Q: A tryptophan, with a second one right beside it, sits on a helix of this flavodoxin from Burkholderiaceae. How does the starting antibody Fv meet it?

Target: MAENLVIFYSRTGTTRQAAEMLGSRLGWRVVELRDAVSRAGWWGDLRCVLDNRLGRKVGYRYDGPPLDTCGSVVVMAPVWVEHLAAPMRSFLQDQSSYKGPLAAIAVMAARGGFRAAEEVATAMGRPPHPAMVLLQQQVTTGEAKADLDEFARILQRDPRAGDAAPRSAWLSPNEA

Starting design: VH: QVQLQQSGAELVRPGTSVKISCKASGYTFYNKGIGWVKQRPGHGLEWIGDIYLDIGEINYNEKFKGKATLTADTSSSTAYMQLSSLTSEDSAVYFCATPEGLDVYWGQGTTLTVSS VL: DIQMTQSSSSFSVSLGDRTTITCKASEDIDGDLAWFQQKPGNAPRLLISGASLLATGVPSRFSGSGSGKDYTLSITSLQTEDVATYYCQQIETTTPTFGGGTKLEIK

A: The target's Trp42 lies among heavy-chain residues, while Trp43 meets both chains. Beyond them come the greasy Leu46, Val49 and Leu50, flanked by Asp45, Arg47, Arg53 and Arg56. All structures and effects here come from comparing predicted interfaces, with nothing measured. Numbering is sequential along each chain, and antibody residues are marked heavy or light.

Q: What do heavy A97M and light P96F do?

A: They are predicted to impair binding. Heavy Ala97 hydrogen-bonds to Trp42 through its backbone, and light Pro96 rests on Trp43. Larger side chains may crowd the tryptophans, though the variant's pose is too uncertain to tell.

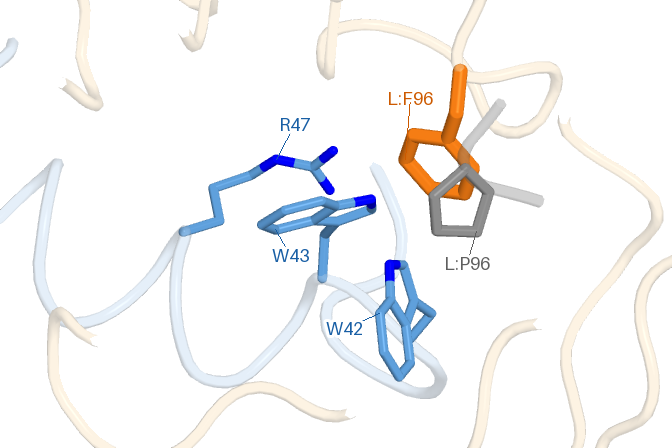
Light P96F near target Trp42, Trp43 and Arg47, with the old side chain gray, the new one orange and target residues blue. Each close-up shows one of several predicted models, with close polar atoms joined by dashes; the text counts only contacts that most of the models share.

Q: What about heavy I34T and G35R with light D32S?

A: This variant is predicted to impair binding severely, and has no reliable pose. Both heavy positions originally graze Trp42, where arginine may not fit. Serine also gives up light Asp32's salt bridge to Arg56.

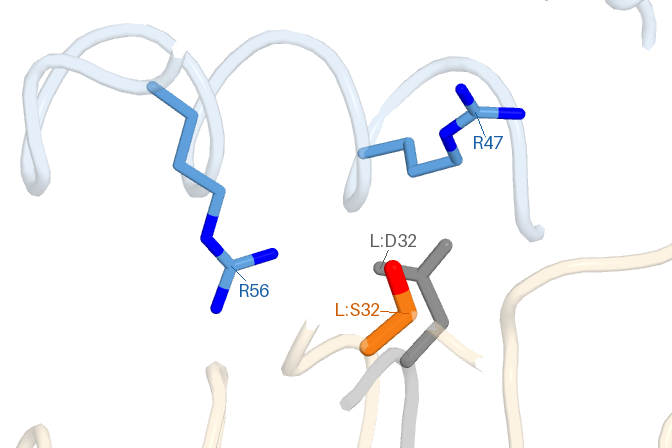
Light D32S with target Arg47 and Arg56.

Q: And heavy Y52F with light S49G?

A: The pair is predicted to impair binding. Heavy Tyr52 hydrogen-bonds to Asp45 and the backbone of Gly41 and Trp42, and phenylalanine lacks its hydroxyl. Glycine removes the light-chain side chain lying against Leu50. Either loss could matter, but the new pose is doubtful.

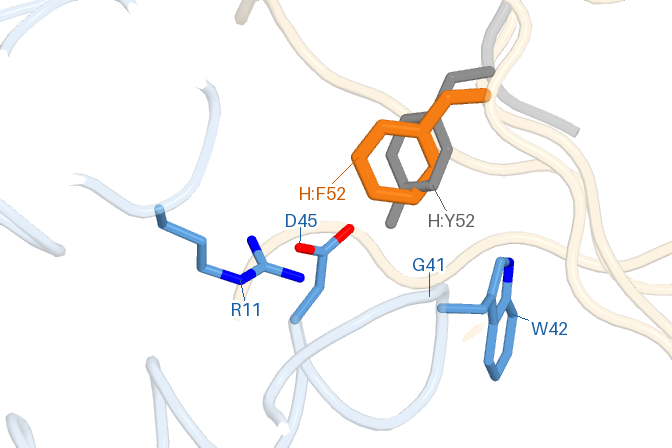
Heavy Y52F laid onto the earlier design's pose, with target Gly41, Trp42 and Asp45.

Q: How do heavy T98D and L102W fare?

A: They are predicted to impair binding, leaving the placement unclear. Heavy Leu102 sits against Val49, Leu50 and Arg53, where tryptophan may be too bulky. Aspartate adds a charge at a position that brushes Trp42.

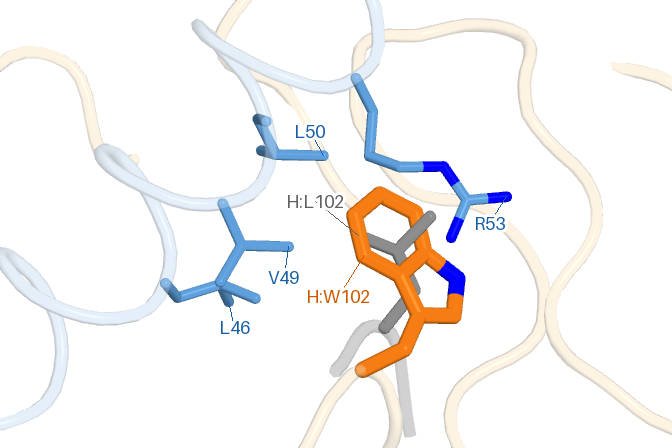
Heavy L102W with target Leu46, Val49, Leu50 and Arg53.

Q: Take heavy G33R and L102V with light G50S and I91L.

A: Together they are predicted to impair binding. Arginine replaces a glycine whose backbone bonds to Trp42, and leucine reshapes light residue 91, which contacts Trp43, Leu46 and Arg47. The other two border Leu50. Without a trustworthy pose, blame cannot be assigned.

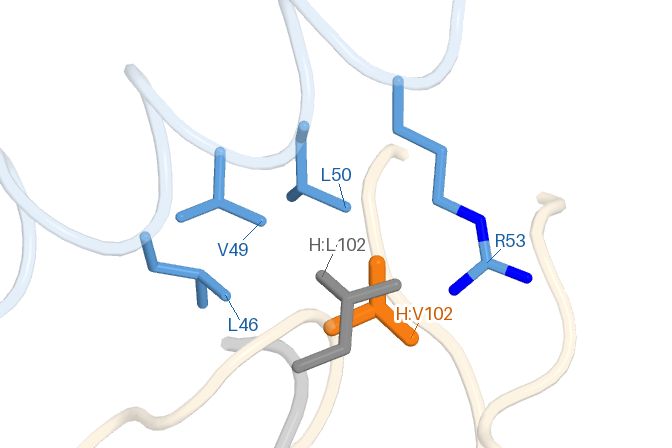
Heavy L102V with target Leu46, Val49, Leu50 and Arg53.

Q: What does heavy P99L do?

A: It is predicted to improve binding, and becomes the baseline. Proline packs against Trp42 alone, whereas leucine also reaches Asp45 and Leu46. The longer nonpolar side chain probably covers more of the helix.

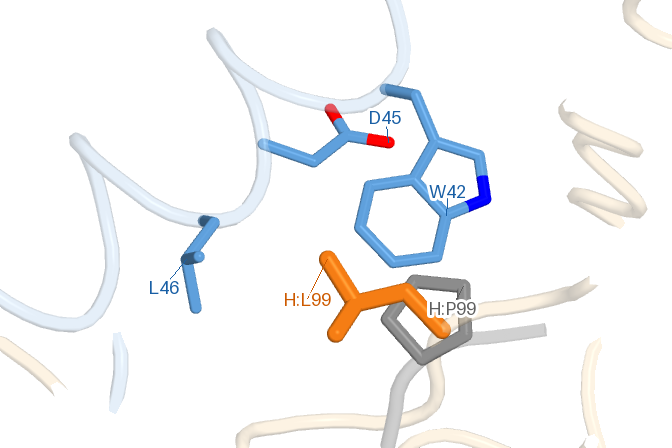
Heavy P99L with target Trp42, Asp45 and Leu46.

Q: And heavy A97F and G101A with light G50F and I91V?

A: These are predicted to impair binding sharply, and no dependable pose emerges. Phenylalanines replace small residues beside Trp42 and Leu50, so crowding is plausible. Alanine adds bulk near Val49, while valine shortens a side chain resting on Trp43 and Leu46.

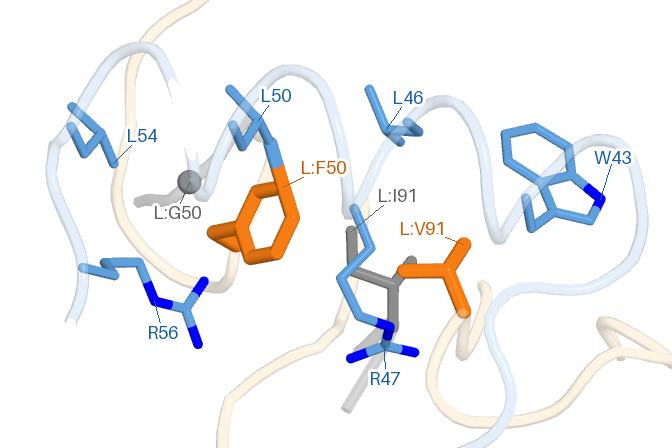
Light I91V and G50F with target Trp43, Leu46, Leu50 and Leu54.

Q: What about heavy G101S with light G31S?

A: Predicted binding is essentially unchanged, so the baseline stays. Heavy residue 101 still skims Leu46 and Val49, now also Arg53, and light residue 31 still grazes Arg56. Light Leu53 loses contact with Arg53. Both positions seem peripheral enough to tolerate serine.

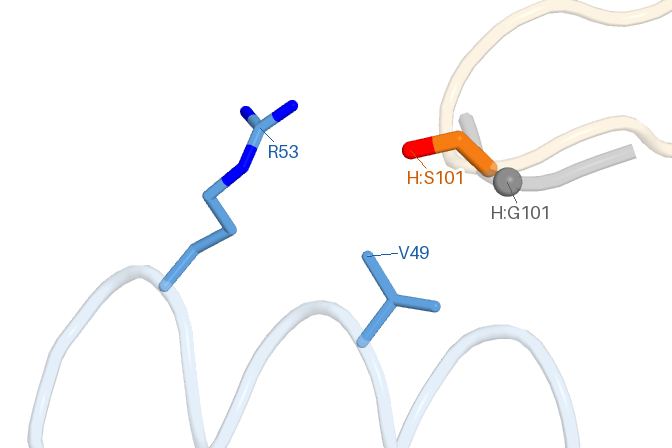
Heavy G101S with target Val49 and Arg53.

Q: How about heavy Y30T and L99P with light E92I?

A: The combination is predicted to impair binding. Restoring proline gives up the contacts with Asp45 and Leu46, the likeliest cause given leucine's earlier effect. Heavy residue 30 stays off the target, light residue 92 remains marginal, and light Leu53 leaves Arg53.

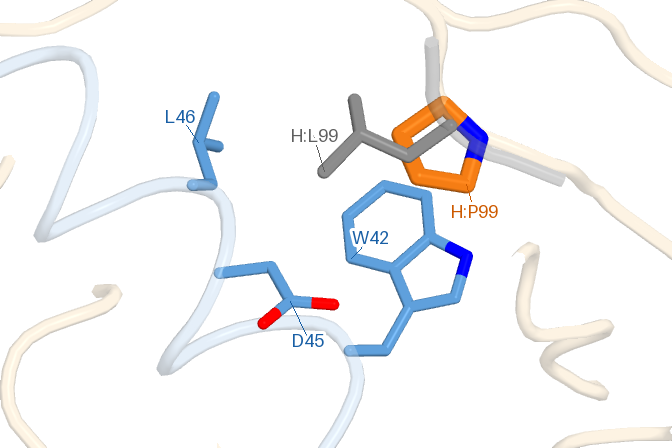
Heavy L99P with target Trp42, Asp45 and Leu46.

Q: Consider heavy N31F, G35L, Y52G and A97F.

A: They are predicted to impair binding greatly, and the pose is unresolved. Heavy Asn31 has no steady contact to lose, but glycine removes Tyr52's ring and hydroxyl, while positions 35 and 97 gain bulk next to Trp42.

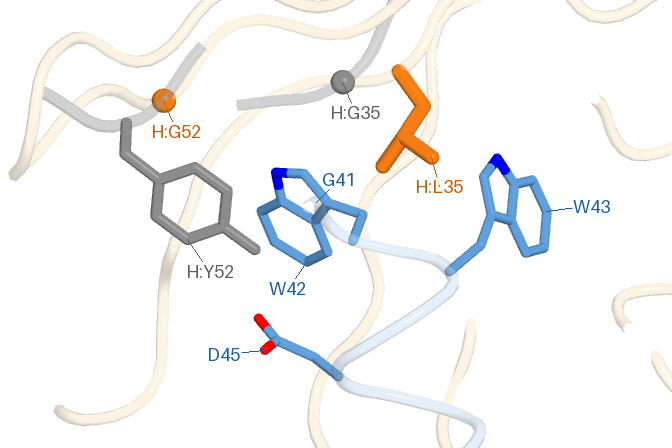
Heavy Y52G and G35L with target Gly41, Trp42, Trp43 and Asp45.

Q: What happens with heavy A97I and light I91V?

A: This pair is predicted to impair binding by a wide margin. Valine keeps light Ile91's contacts, while heavy residue 97 trades its backbone bond to Trp42 for packing. Heavy Tyr52 loses its bond to Trp42's backbone, and heavy Leu102 leaves Leu50. The branched isoleucine may be displacing the helix.

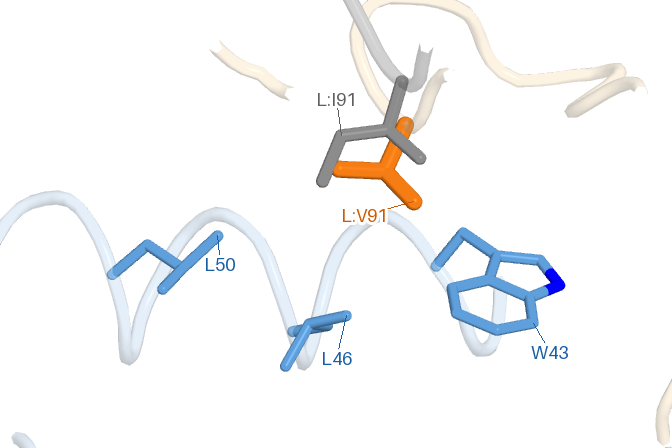
Light I91V with target Trp43, Leu46 and Leu50.

Q: And heavy G33V, N59Y and L99I with light G31D?

A: The variant is predicted to impair binding. Valine now presses on Trp42 and tyrosine on Ala40 and Gly41, while the other two positions keep their contacts. However, heavy Trp47's packing on Trp42 and heavy Tyr52's bond to its backbone disappear, suggesting that added bulk disturbs the fit.

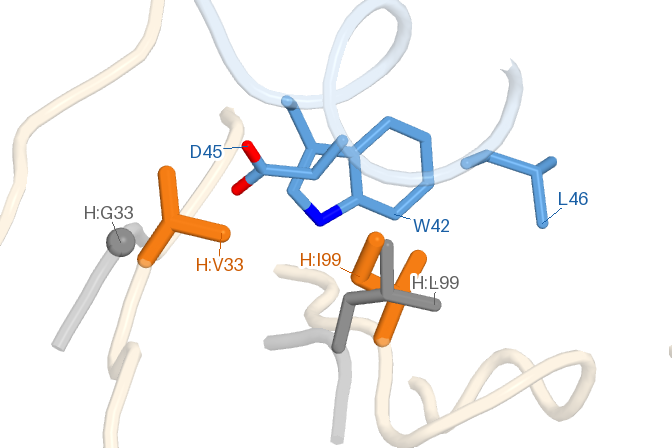
Heavy L99I and G33V with target Trp42, Asp45 and Leu46.

Q: What do light L33V and P96G do?

A: They are predicted to improve binding, and both join the baseline. Light residue 33 has no steady target contact either way. Glycine only brushes Trp43, where proline packed, and heavy Ala97's backbone bond to Trp42 goes. These contacts do not explain the gain.

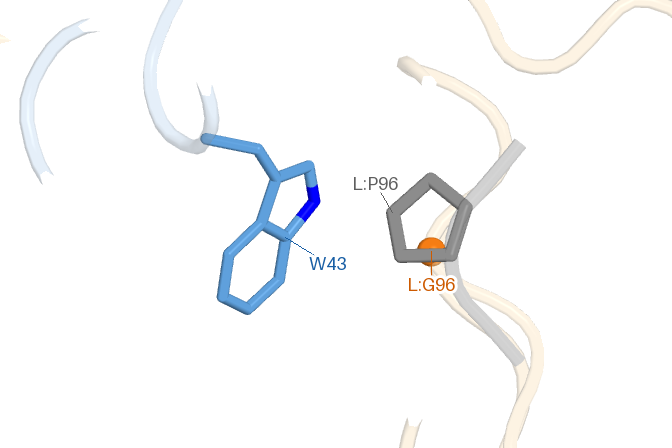
Light P96G with target Trp43.

Q: What about heavy L102T?

A: It leaves predicted binding about level and is not adopted. Threonine keeps Val49 and Leu50, adds Leu46 and hydrogen-bonds to Arg53. Light Gly31's backbone bonds to Arg56 and light Leu53 meets Leu50, but light Asp32 nears the target's Asp51. That repulsion may offset the gains.

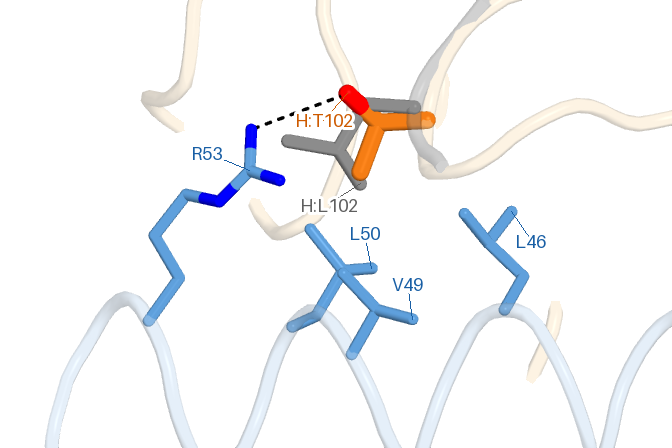
Heavy L102T with target Leu46, Val49, Leu50 and Arg53.

Q: And heavy G33S, I58T and L102T with light E92I?

A: This set is predicted to improve binding and becomes the baseline. Serine hydrogen-bonds to Trp42, which glycine only grazed, and heavy Thr102 again bonds to Arg53. Heavy residue 58 stays off the target, and light residue 92 keeps its backbone bond to Arg47. Heavy Asn59, heavy Ala97 and light Leu53 gain packing. Since L102T alone is neutral, the others probably contribute, though none is isolated.

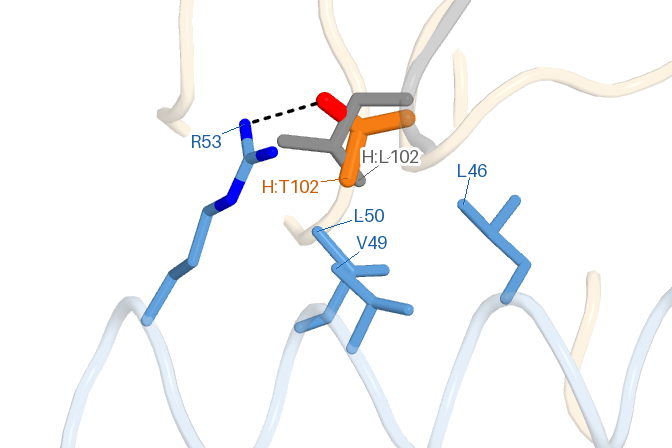
Heavy L102T with target Leu46, Val49, Leu50 and Arg53.

Q: How do heavy V104I and light D30Y and D32N fare?

A: They are predicted to improve binding and are kept. Isoleucine extends valine's packing on Trp42 to Trp43. Asparagine stays against Arg47 and replaces the salt bridge to Arg56 with a hydrogen bond, perhaps also avoiding repulsion from Asp51. Light residue 30 still only skims Arg56.

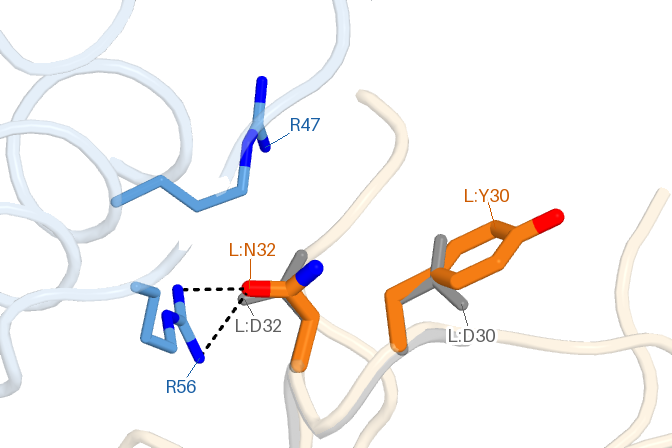
Light D32N and D30Y with target Arg47 and Arg56.

Q: Which design is best overall?

A: That last variant, which has a confidently modelled interface and is predicted to improve binding greatly over the start. It carries heavy G33S, I58T, P99L, L102T and V104I, plus light D30Y, D32N, L33V, E92I and P96G.

Final design: VH: QVQLQQSGAELVRPGTSVKISCKASGYTFYNKSIGWVKQRPGHGLEWIGDIYLDIGETNYNEKFKGKATLTADTSSSTAYMQLSSLTSEDSAVYFCATLEGTDIYWGQGTTLTVSS VL: DIQMTQSSSSFSVSLGDRTTITCKASEDIYGNVAWFQQKPGNAPRLLISGASLLATGVPSRFSGSGSGKDYTLSITSLQTEDVATYYCQQIITTTGTFGGGTKLEIK

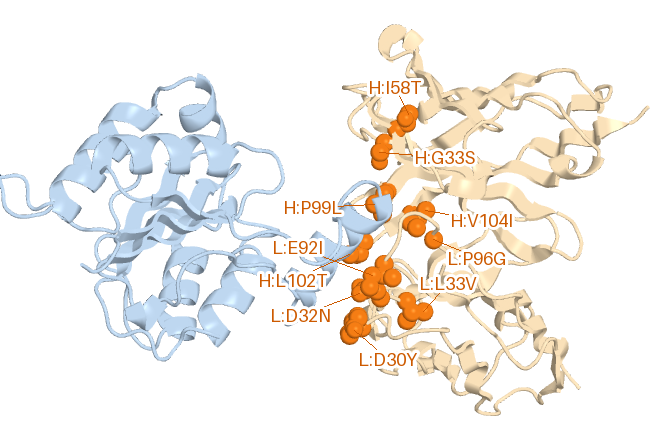
The final complex, with the target pale blue, the binder pale orange and side chains that differ from the start as orange spheres.

Q: What does this target want from a binder?

A: The predictions favor a close but uncrowded fit around Trp42 and Trp43. Nonpolar packing comes from heavy Trp47, Leu99 and Ile104 and light Ile91, with small residues at heavy 33, 35 and 97 and light 96. Heavy Leu99 has the clearest individual support, although in the final model it packs only on Trp42.

Around that core, they favor hydrogen-bonding side chains: heavy Ser33 to Trp42, heavy Asp50 to its backbone, heavy Tyr52 to Asp45 and the nearby backbone, and light Asn32 to Arg56. Heavy 102 takes leucine or threonine against Val49 and Leu50.

They discourage enlarging heavy Ala97 or Gly35, placing anything bulky at heavy 33, removing heavy Tyr52's hydroxyl or replacing light Ile91, although each of those warnings comes from variants with several mutations.